# Designing a nanobody against a YCII-related domain-containing protein

The target is a YCII-related domain-containing protein from Actinomycetes.

Target sequence, possibly one domain of the protein: MKYLILMHVDPEVLESLSAEQQQAIGAGHEAFMAKTTETGEMLSTHALGAPSQSKVVRSRNGKPETVDGPFAETKEFMGGYYLLDVESEERAIELAGEIPDASIDGLALEIRPVMFSAGADI

Starting nanobody, numbered sequentially rather than by an antibody scheme: QLQLVESGGGLVQPGGSLRLSCEASGFTISDYNMGWYRQAPGKQRELVAFIFIIFMMKYADSVKGRFTISRDNAKNTVYLQMNSLRPEDTAIYYCAADITVRGGYYLYWGKGTPVTVSS

A model of the two together, with the target as the first chain:
């Protein structure tokens, strides 16, 4: 079963982290990727640019229009994700708790089931 | 006006250490993925280290465990701590920002700082 684990970040929390905390987060992500790759549970992961780098395409009078992001002006933004293939929702929740963000006040992980997949890498 | 200014390069003996700095102006580094690349004479430019907004980090295998990338958002500066330096680390080191520029998504480069590791 596939789950998308979204990493929601508060920019103020990120700006407050010490160099030691930054290194611990980096090491924690590397360890998580290594573990889940070895078990075959990790399908992909991506770190995204900030919302200020985004573009939004939406319809205006039936025509596509491009404007600068962010899509929604919120305190938190989605900074990246993991796509996992796991045997249960309970396993997805367990693995999300091992991502370093789960142990940092002000950061959050949202677990979304994947209901449809298409593409070359299934 | 966007600008990346590298400093801290120089001549160092094998086994020594250097700290490279990259001060950004015209943008806030916390909004971008940042990194270091290097180019030795006659070689292609290669990734050394990259730090993502979410503090995921990527290192070239040749520097893993010896080099550390970090950022100080208050100083708008990215660092590369280089320990246990080897002659094969000799190169020009470039700061890069993963920034959107007109017409697409490109790496924005600094001018580089030379590092020489020799006896």
């Amino acid at each position: 079963m596939k789950y998308l684990i979204l990493m929601h970040v508060d920019p103020e929390v990120l700006e407050s982290l010490s160099a030691e905390q930054q290194q611990a987060i980096g090491a924690g992500h590397e360890a998580f990727m290594a573990k889940t790759t070895e078990t075959g549970e990790m399908l992909s992961t991506h770190a995204l640019g900030a919302p200020s780098q985004s573009k939004v395409v939406r319809s205006r009078n039936g025509k596509p229009e491009t404007v600068d992001g962010p899509f929604a002006e919120t305190k938190e933004f989605m900074g990246g994700y993991y796509l996992l293939d796991v045997e249960s929702e309970e396993r997805a929740i367990e693995l999300a708790g091992e991502i370093p963000d789960a142990s940092i006040d002000g950061l959050a992980l949202e677990i979304r089931p994947v209901m449809f997949s298409a593409g070359a890498d299934i | 006006q966007l600008q990346l200014v590298e400093s801290g390069g120089g001549l160092v003996q094998p086994g020594g250490s250097l700290r490279l700095s990259c001060e950004a102006s015209g943008f806030t580094i916390s909004d971008y993925n940042m990194g270091w690349y290097r180019q030795a004479p006659g070689k292609q430019r290669e990734l050394v280290a990259f730090i993502f907004i979410i503090f995921m980090m990527k290192y070239a295998d040749s520097v893993k465990g010896r080099f550390t990338i970090s950022r100080d958002n208050a100083k708008n500066t990215v660092y590369l701590q280089m320990n246990s330096l080897r002659p094969e680390d000799t190169a020009i080191y470039y700061c890069a920002a993963d920034i959107t520029v007109r017409g697409g998504y490109y790496l924005y480069w600094g001018k580089g700082t030379p590092v020489t590791v020799s006896s």

All structures and binding effects described here are predicted by computation, not measured in a laboratory.

1. What does p.Ile53Trp do in the binder's CDR2, where isoleucine rests against target Gly49, Ala50 and Phe77? The mutant outperforms the starting design in silico, and the change is kept. Tryptophan retains Gly49 and Ala50, leaves Phe77, reaches target Val9, Leu14, Pro51 and Gly79, and hydrogen-bonds to the Leu48 backbone. Nearby, binder Ile54 trades target Met7 for Val9. The broad indole ring probably fills a largely nonpolar space that isoleucine only partly occupies.

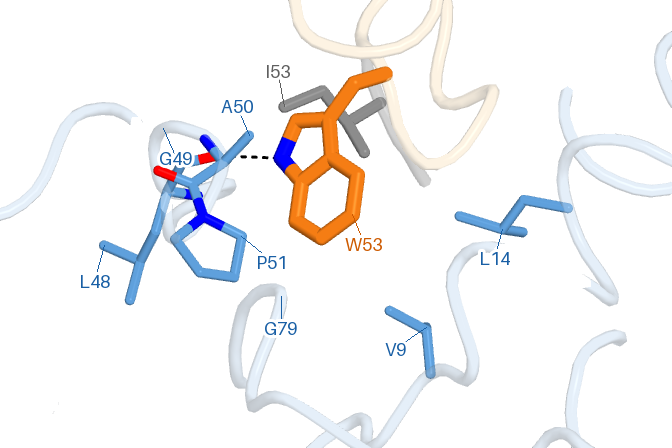
The p.Ile53Trp change, with the old side chain gray, the new one orange, and target residues including Val9, Leu14 and Leu48 blue. Dashes in these pictures mark polar contacts in a single prediction; the text goes by what most predictions agree on, which may be fewer bonds.

2. How does p.Ile51Leu fare, at a CDR2 residue that only grazes target Gln22? Predicted binding is about the same, so the best design so far keeps isoleucine. Leucine makes no lasting target contact, and exchanging similar side chains at the edge of the interface seems to matter little.

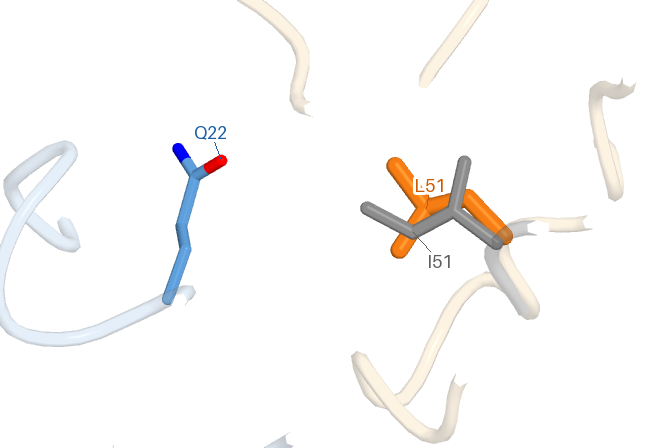
The p.Ile51Leu change beside target Gln22.

3. What if p.Ile51His puts a polar ring in place of that same isoleucine near target Gln22? This mutant is predicted to bind worse and is dropped. It cannot be placed reliably on the target, so contacts offer no explanation. Since leucine is tolerated, the position may need an aliphatic side chain to support the nanobody's own structure.

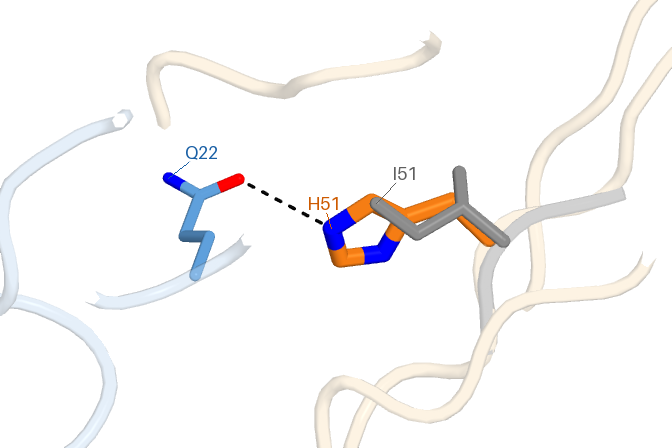
The p.Ile51His change beside target Gln22.

4. What follows from p.Trp53Gln, which replaces the binder ring lying against target Val9, Leu14, Gly49 to Pro51 and Gly79? The mutant underperforms the best design so far in silico, and Trp53 stays. Its binding arrangement is uncertain. Glutamine can donate a hydrogen bond as tryptophan does, but probably cannot replace the wide nonpolar face.

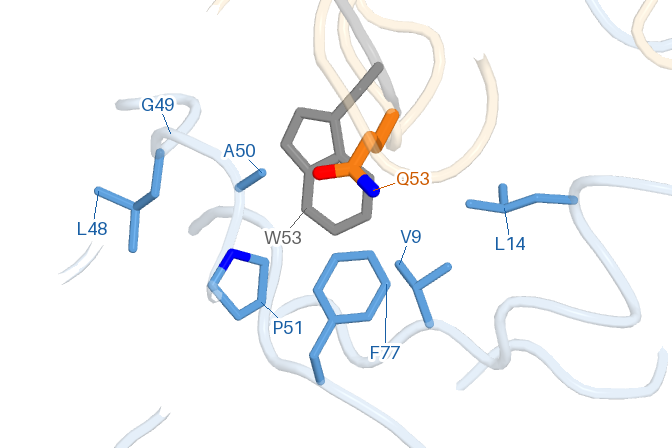
The p.Trp53Gln change among target residues including Val9, Leu14, Leu48 and Phe77.

5. What is the effect of p.Met56Tyr in CDR2, where methionine leans on His29 and Met33 of a target helix? The change is expected to hurt and is not kept. Tyrosine holds His29 and adds target Met7 and Ala47 but loses Met33, while binder Asp31 gains contact with target Ala50 and a hydrogen bond to Ser52. A flexible methionine may follow this surface better than a rigid ring, despite the added contacts.

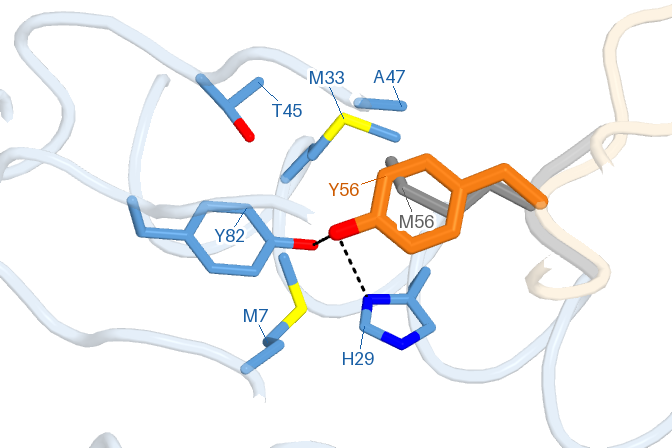
The p.Met56Tyr change with target residues including Met7, His29, Met33 and Ala47.

6. How does the design respond to p.Phe55Asn, where the CDR2 phenylalanine nestles among target Leu14, Leu17, Gln22 and Ile25 and shares a backbone hydrogen bond with Gly26? It becomes a far poorer predicted binder, so Phe55 stays. No dependable bound structure emerges. A small polar amide would probably leave the target's leucines and isoleucine without a hydrophobic partner.

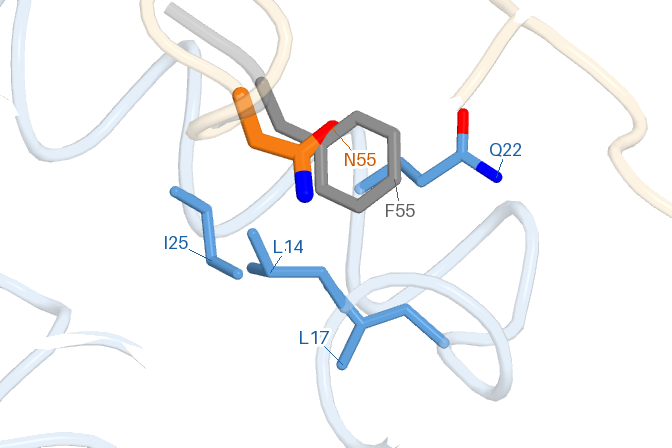
The p.Phe55Asn change with target Leu14, Leu17, Gln22 and Ile25.

7. What happens with p.Tyr32Phe, which takes the hydroxyl off a CDR1 ring lying against target Gln53? The mutant roughly matches the best design so far in silico and is not adopted. Phenylalanine only brushes Gln53, suggesting that neither the hydroxyl nor close packing here contributes much.

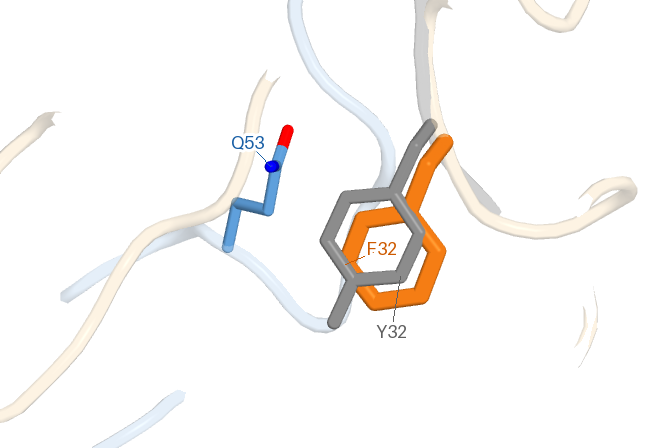
The p.Tyr32Phe change beside target Gln53.

8. How does p.Trp53His compare, exchanging the binder indole that spans target Val9, Leu14 and Gly49 to Pro51 for another aromatic ring? Binding is predicted to be worse, and tryptophan is retained. Histidine's contacts cannot be assigned with confidence. Its ring is smaller and more polar, so aromatic character alone seems insufficient.

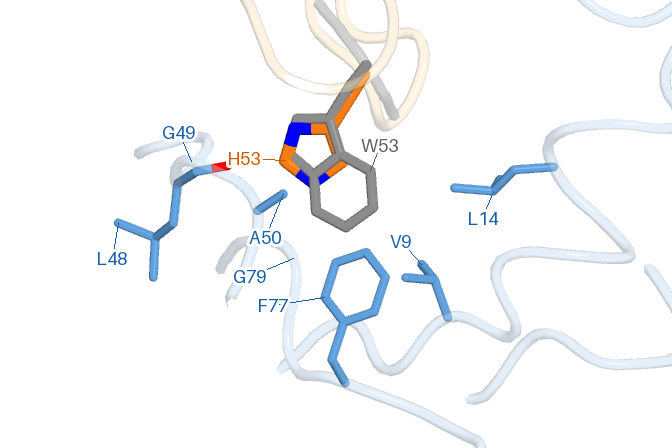
The p.Trp53His change near target residues including Val9, Leu14, Gly49 and Phe77.

9. What comes of combining p.Asp31Ser, p.Phe55Gly and p.Met57Ile? Beforehand, Asp31 in CDR1 skims target Ala50, Ser52 and Gln53, Phe55 covers the target patch around Leu17 and Ile25, and Met57 in CDR2 meets target Gln23 and Gly26. The mutant underperforms in silico, and none of the changes is kept. Its position on the target is unresolved. Loss of the Phe55 ring is a plausible cause, given mutant 6, but the three effects cannot be separated.

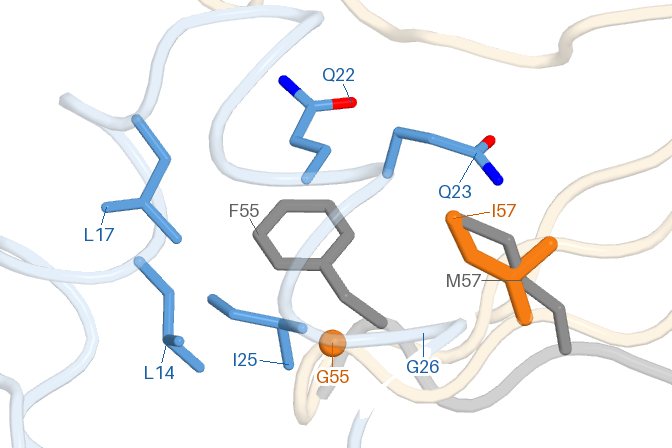
The p.Phe55Gly and p.Met57Ile changes with target residues including Leu17, Gln23, Ile25 and Gly26.

10. What does p.Ile54Pro do where the CDR2 isoleucine sits on target strand residues Val9, Ala47 and Gly79? It is expected to hurt greatly, so Ile54 remains. The prediction gives no trustworthy arrangement of the complex. Proline has less reach, lacks a backbone NH and constrains the chain, so it may spoil both the packing and the loop's shape.

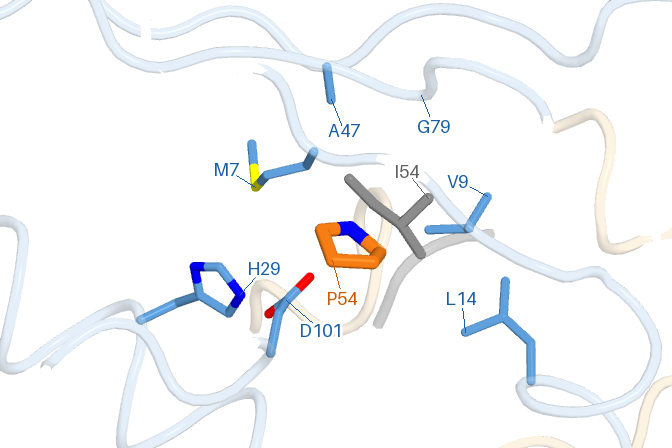
The p.Ile54Pro change with target residues including Met7, Val9, Ala47 and Gly79.

11. What about p.Trp53Val, at the binder tryptophan that touches target Val9 and Leu14 and hydrogen-bonds to the Leu48 backbone? The result is a poorer predicted binder and is set aside. Where valine would sit is unclear. Together with the starting isoleucine, it suggests that this position needs size as well as hydrophobicity.

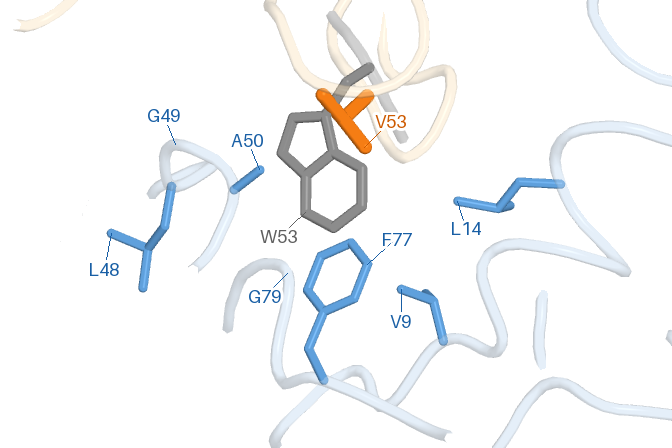
The p.Trp53Val change near target residues including Val9, Leu14, Leu48 and Ala50.

12. How do p.Met56Asp, p.Ile99Leu and p.Thr100Ser perform together? Binder Met56 contacts target His29 and Met33; in CDR3, Ile99 just reaches target Gln53, while Thr100 lies against it and hydrogen-bonds to it. The mutant is predicted to bind far worse, and all three changes are discarded. No reliable interface is modelled. Placing a charge in methionine's largely nonpolar surroundings could be costly, though the CDR3 changes may also contribute.

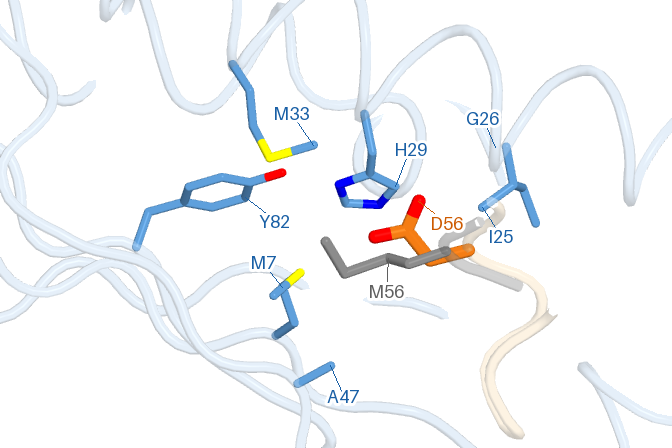
The p.Met56Asp change with target residues including Met7, His29, Met33 and Tyr82.

13. What results from p.Thr100Arg alone, given that threonine's packing and hydrogen bonds with target Gln53? Predicted binding is essentially unchanged, and Thr100 stays. Arginine makes only glancing contact with Gln53, but binder Asp31 now meets target Ala50 and hydrogen-bonds to Ser52 and Gln53. The gain in CDR1 may offset the loss in CDR3, or these contacts may simply count for little.

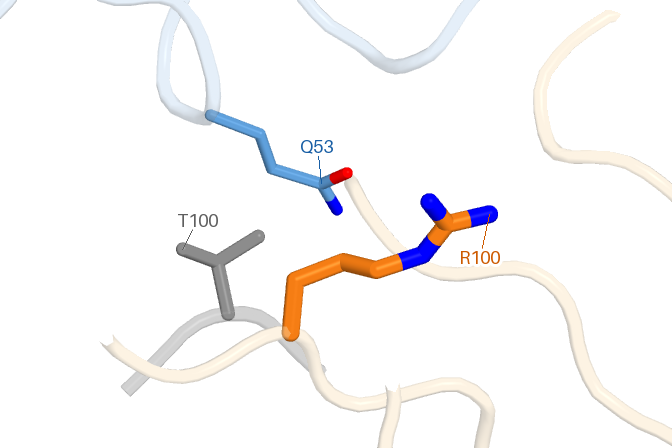
The p.Thr100Arg change beside target Gln53.

14. How does p.Ile54Lys play out at the binder residue facing target Val9, Ala47 and Gly79? The mutant underperforms by a wide margin in silico and is not kept. Its mode of binding is undetermined. Lysine would probably bury a charge against nonpolar strand residues, and with the proline result this points to a need for an isoleucine-like side chain.

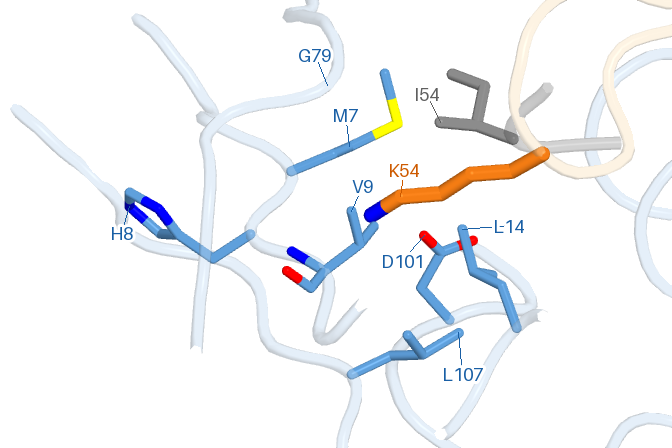
The p.Ile54Lys mutant laid onto the earlier design's pose, with target residues including Met7, Val9, Gly79 and Asp101.

15. Where does p.Trp53Ser lead, replacing the binder ring that bridges target Val9, Leu14 and the Gly49–Ala50 loop? It gives a much poorer predicted binder, so Trp53 again stays. The complex is too uncertain to read contacts from. Serine is both small and polar, and so presumably gives up the bulk and the hydrophobic surface at once.

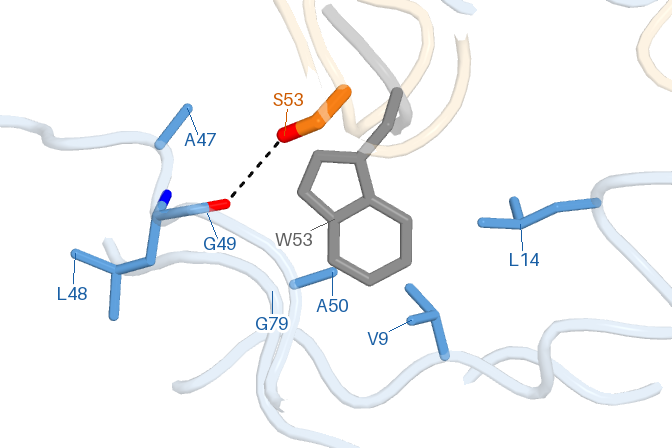
The p.Trp53Ser change among target residues including Val9, Leu14, Gly49 and Ala50.

16. What does p.Phe52Pro do in CDR2, where phenylalanine rests on target Ala47? The mutant is predicted to bind far better and becomes the best design so far. Proline still touches Ala47. Binder Trp53 adds target Pro11, Ile54 regains target Met7, and Asp31 hydrogen-bonds to target Ser52. Lost are the hydrogen bonds from binder Ser30 to target Glu15 and from Trp53 to target Leu48, along with binder Met57's contact with target Gln23. These exchanges do not clearly explain so large a gain. Proline may hold the loop in a shape that presents its hydrophobic neighbours well.

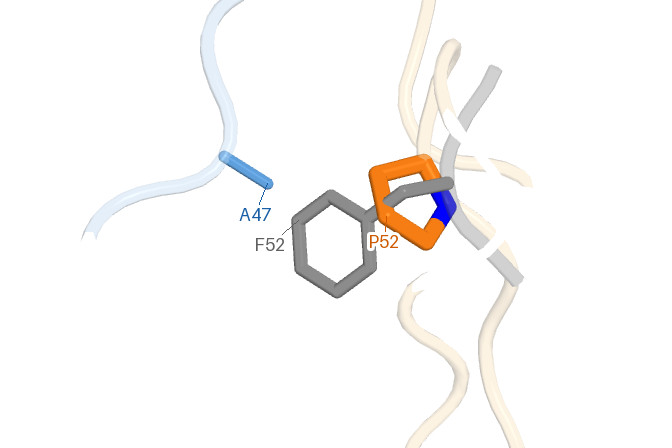
The p.Phe52Pro change beside target Ala47.

17. What is the outcome of p.Asp31Leu, now that this CDR1 aspartate hydrogen-bonds to target Ser52? The change is expected to hurt badly, and Asp31 is retained. The mutant has no convincing placement on the target. Leucine's side chain cannot form that bond and probably suits this polar edge poorly.

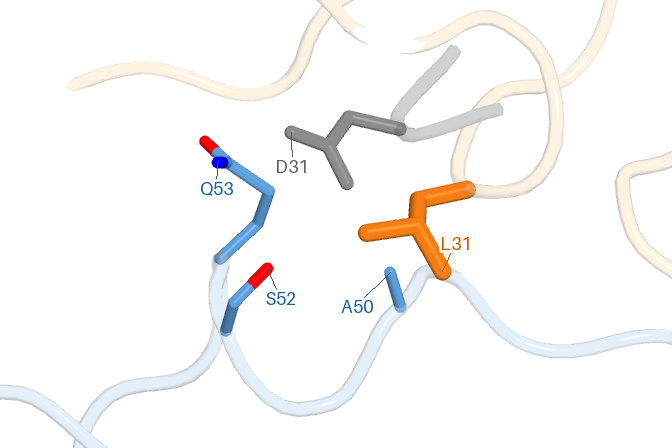
The p.Asp31Leu change with target Ala50, Ser52 and Gln53.

18. What do p.Ser30Asn, p.Asn33Leu and p.Lys58Gly do in combination? In CDR1, Ser30 lightly touches target Ala50, while neither Asn33 nor CDR2's Lys58 has a consistent target partner. The mutant outperforms the best design so far in silico, and all three changes are kept. Asn30 hydrogen-bonds to target Glu15, Leu33 and Gly58 make no lasting target contact, and binder Tyr32 loses its packing against target Gln53. The new bond may help, as may effects on loop shape, but no mutant isolates any of these changes.

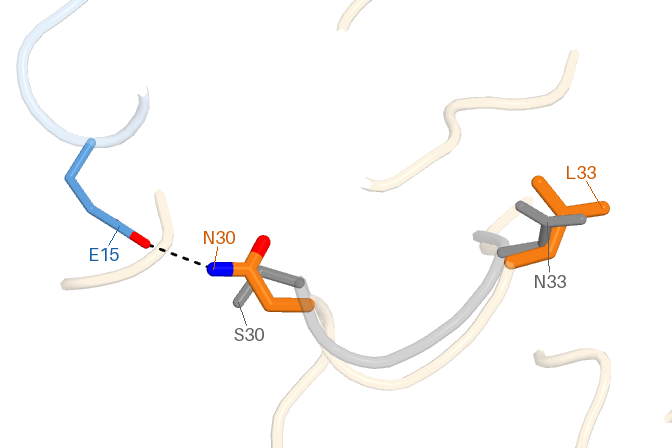
The p.Ser30Asn and p.Asn33Leu changes with target Glu15.

Which design is best overall? It is mutant 18, which carries p.Ser30Asn, p.Asn33Leu, p.Phe52Pro, p.Ile53Trp and p.Lys58Gly. It is predicted to bind far better than the starting nanobody, and its interface is modelled with confidence.

Final sequence: QLQLVESGGGLVQPGGSLRLSCEASGFTINDYLMGWYRQAPGKQRELVAFIPWIFMMGYADSVKGRFTISRDNAKNTVYLQMNSLRPEDTAIYYCAADITVRGGYYLYWGKGTPVTVSS

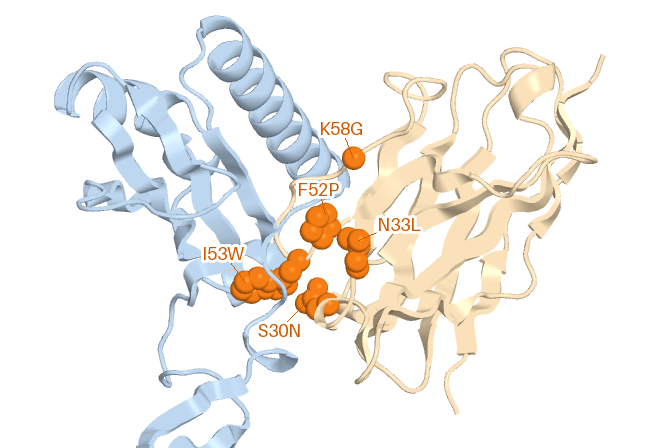
The whole final complex, with the target pale blue, the binder pale orange, and side chains that differ from the start as orange spheres.

What does this target want from a binder? The predictions favor a hydrophobic CDR2 at the centre of the interface. Binder position 53 does best with the large tryptophan ring, spread over target Val9, Pro11, Leu14, Gly49 to Pro51 and Gly79. Position 54 suits a branched nonpolar isoleucine against the target strands, and position 55 a phenylalanine against target Leu14, Leu17, Gln22 and Ile25. At 56, flexible methionine reaches target Met7, His29, Met33, Ala47 and Tyr82. Proline at 52 is strongly favored, perhaps because it shapes this stretch.

Around that centre, the favored design makes polar contacts: binder Asp31 with target Ser52, and Asn30 with target Glu15, although Asn30 is never tested alone. The framework adds a salt bridge from Lys64 to target Glu30, a backbone hydrogen bond between Arg71 and target Gln22, and packing by Thr68, Ser70 and Asn73, none of which is probed by a mutant. The binder tolerates phenylalanine at 32, leucine at 51 and arginine at 100 without predicted gain. The predictions argue against smaller side chains at 53, proline or lysine at 54, loss of the ring at 55, tyrosine and possibly aspartate at 56, histidine at 51 and leucine at 31.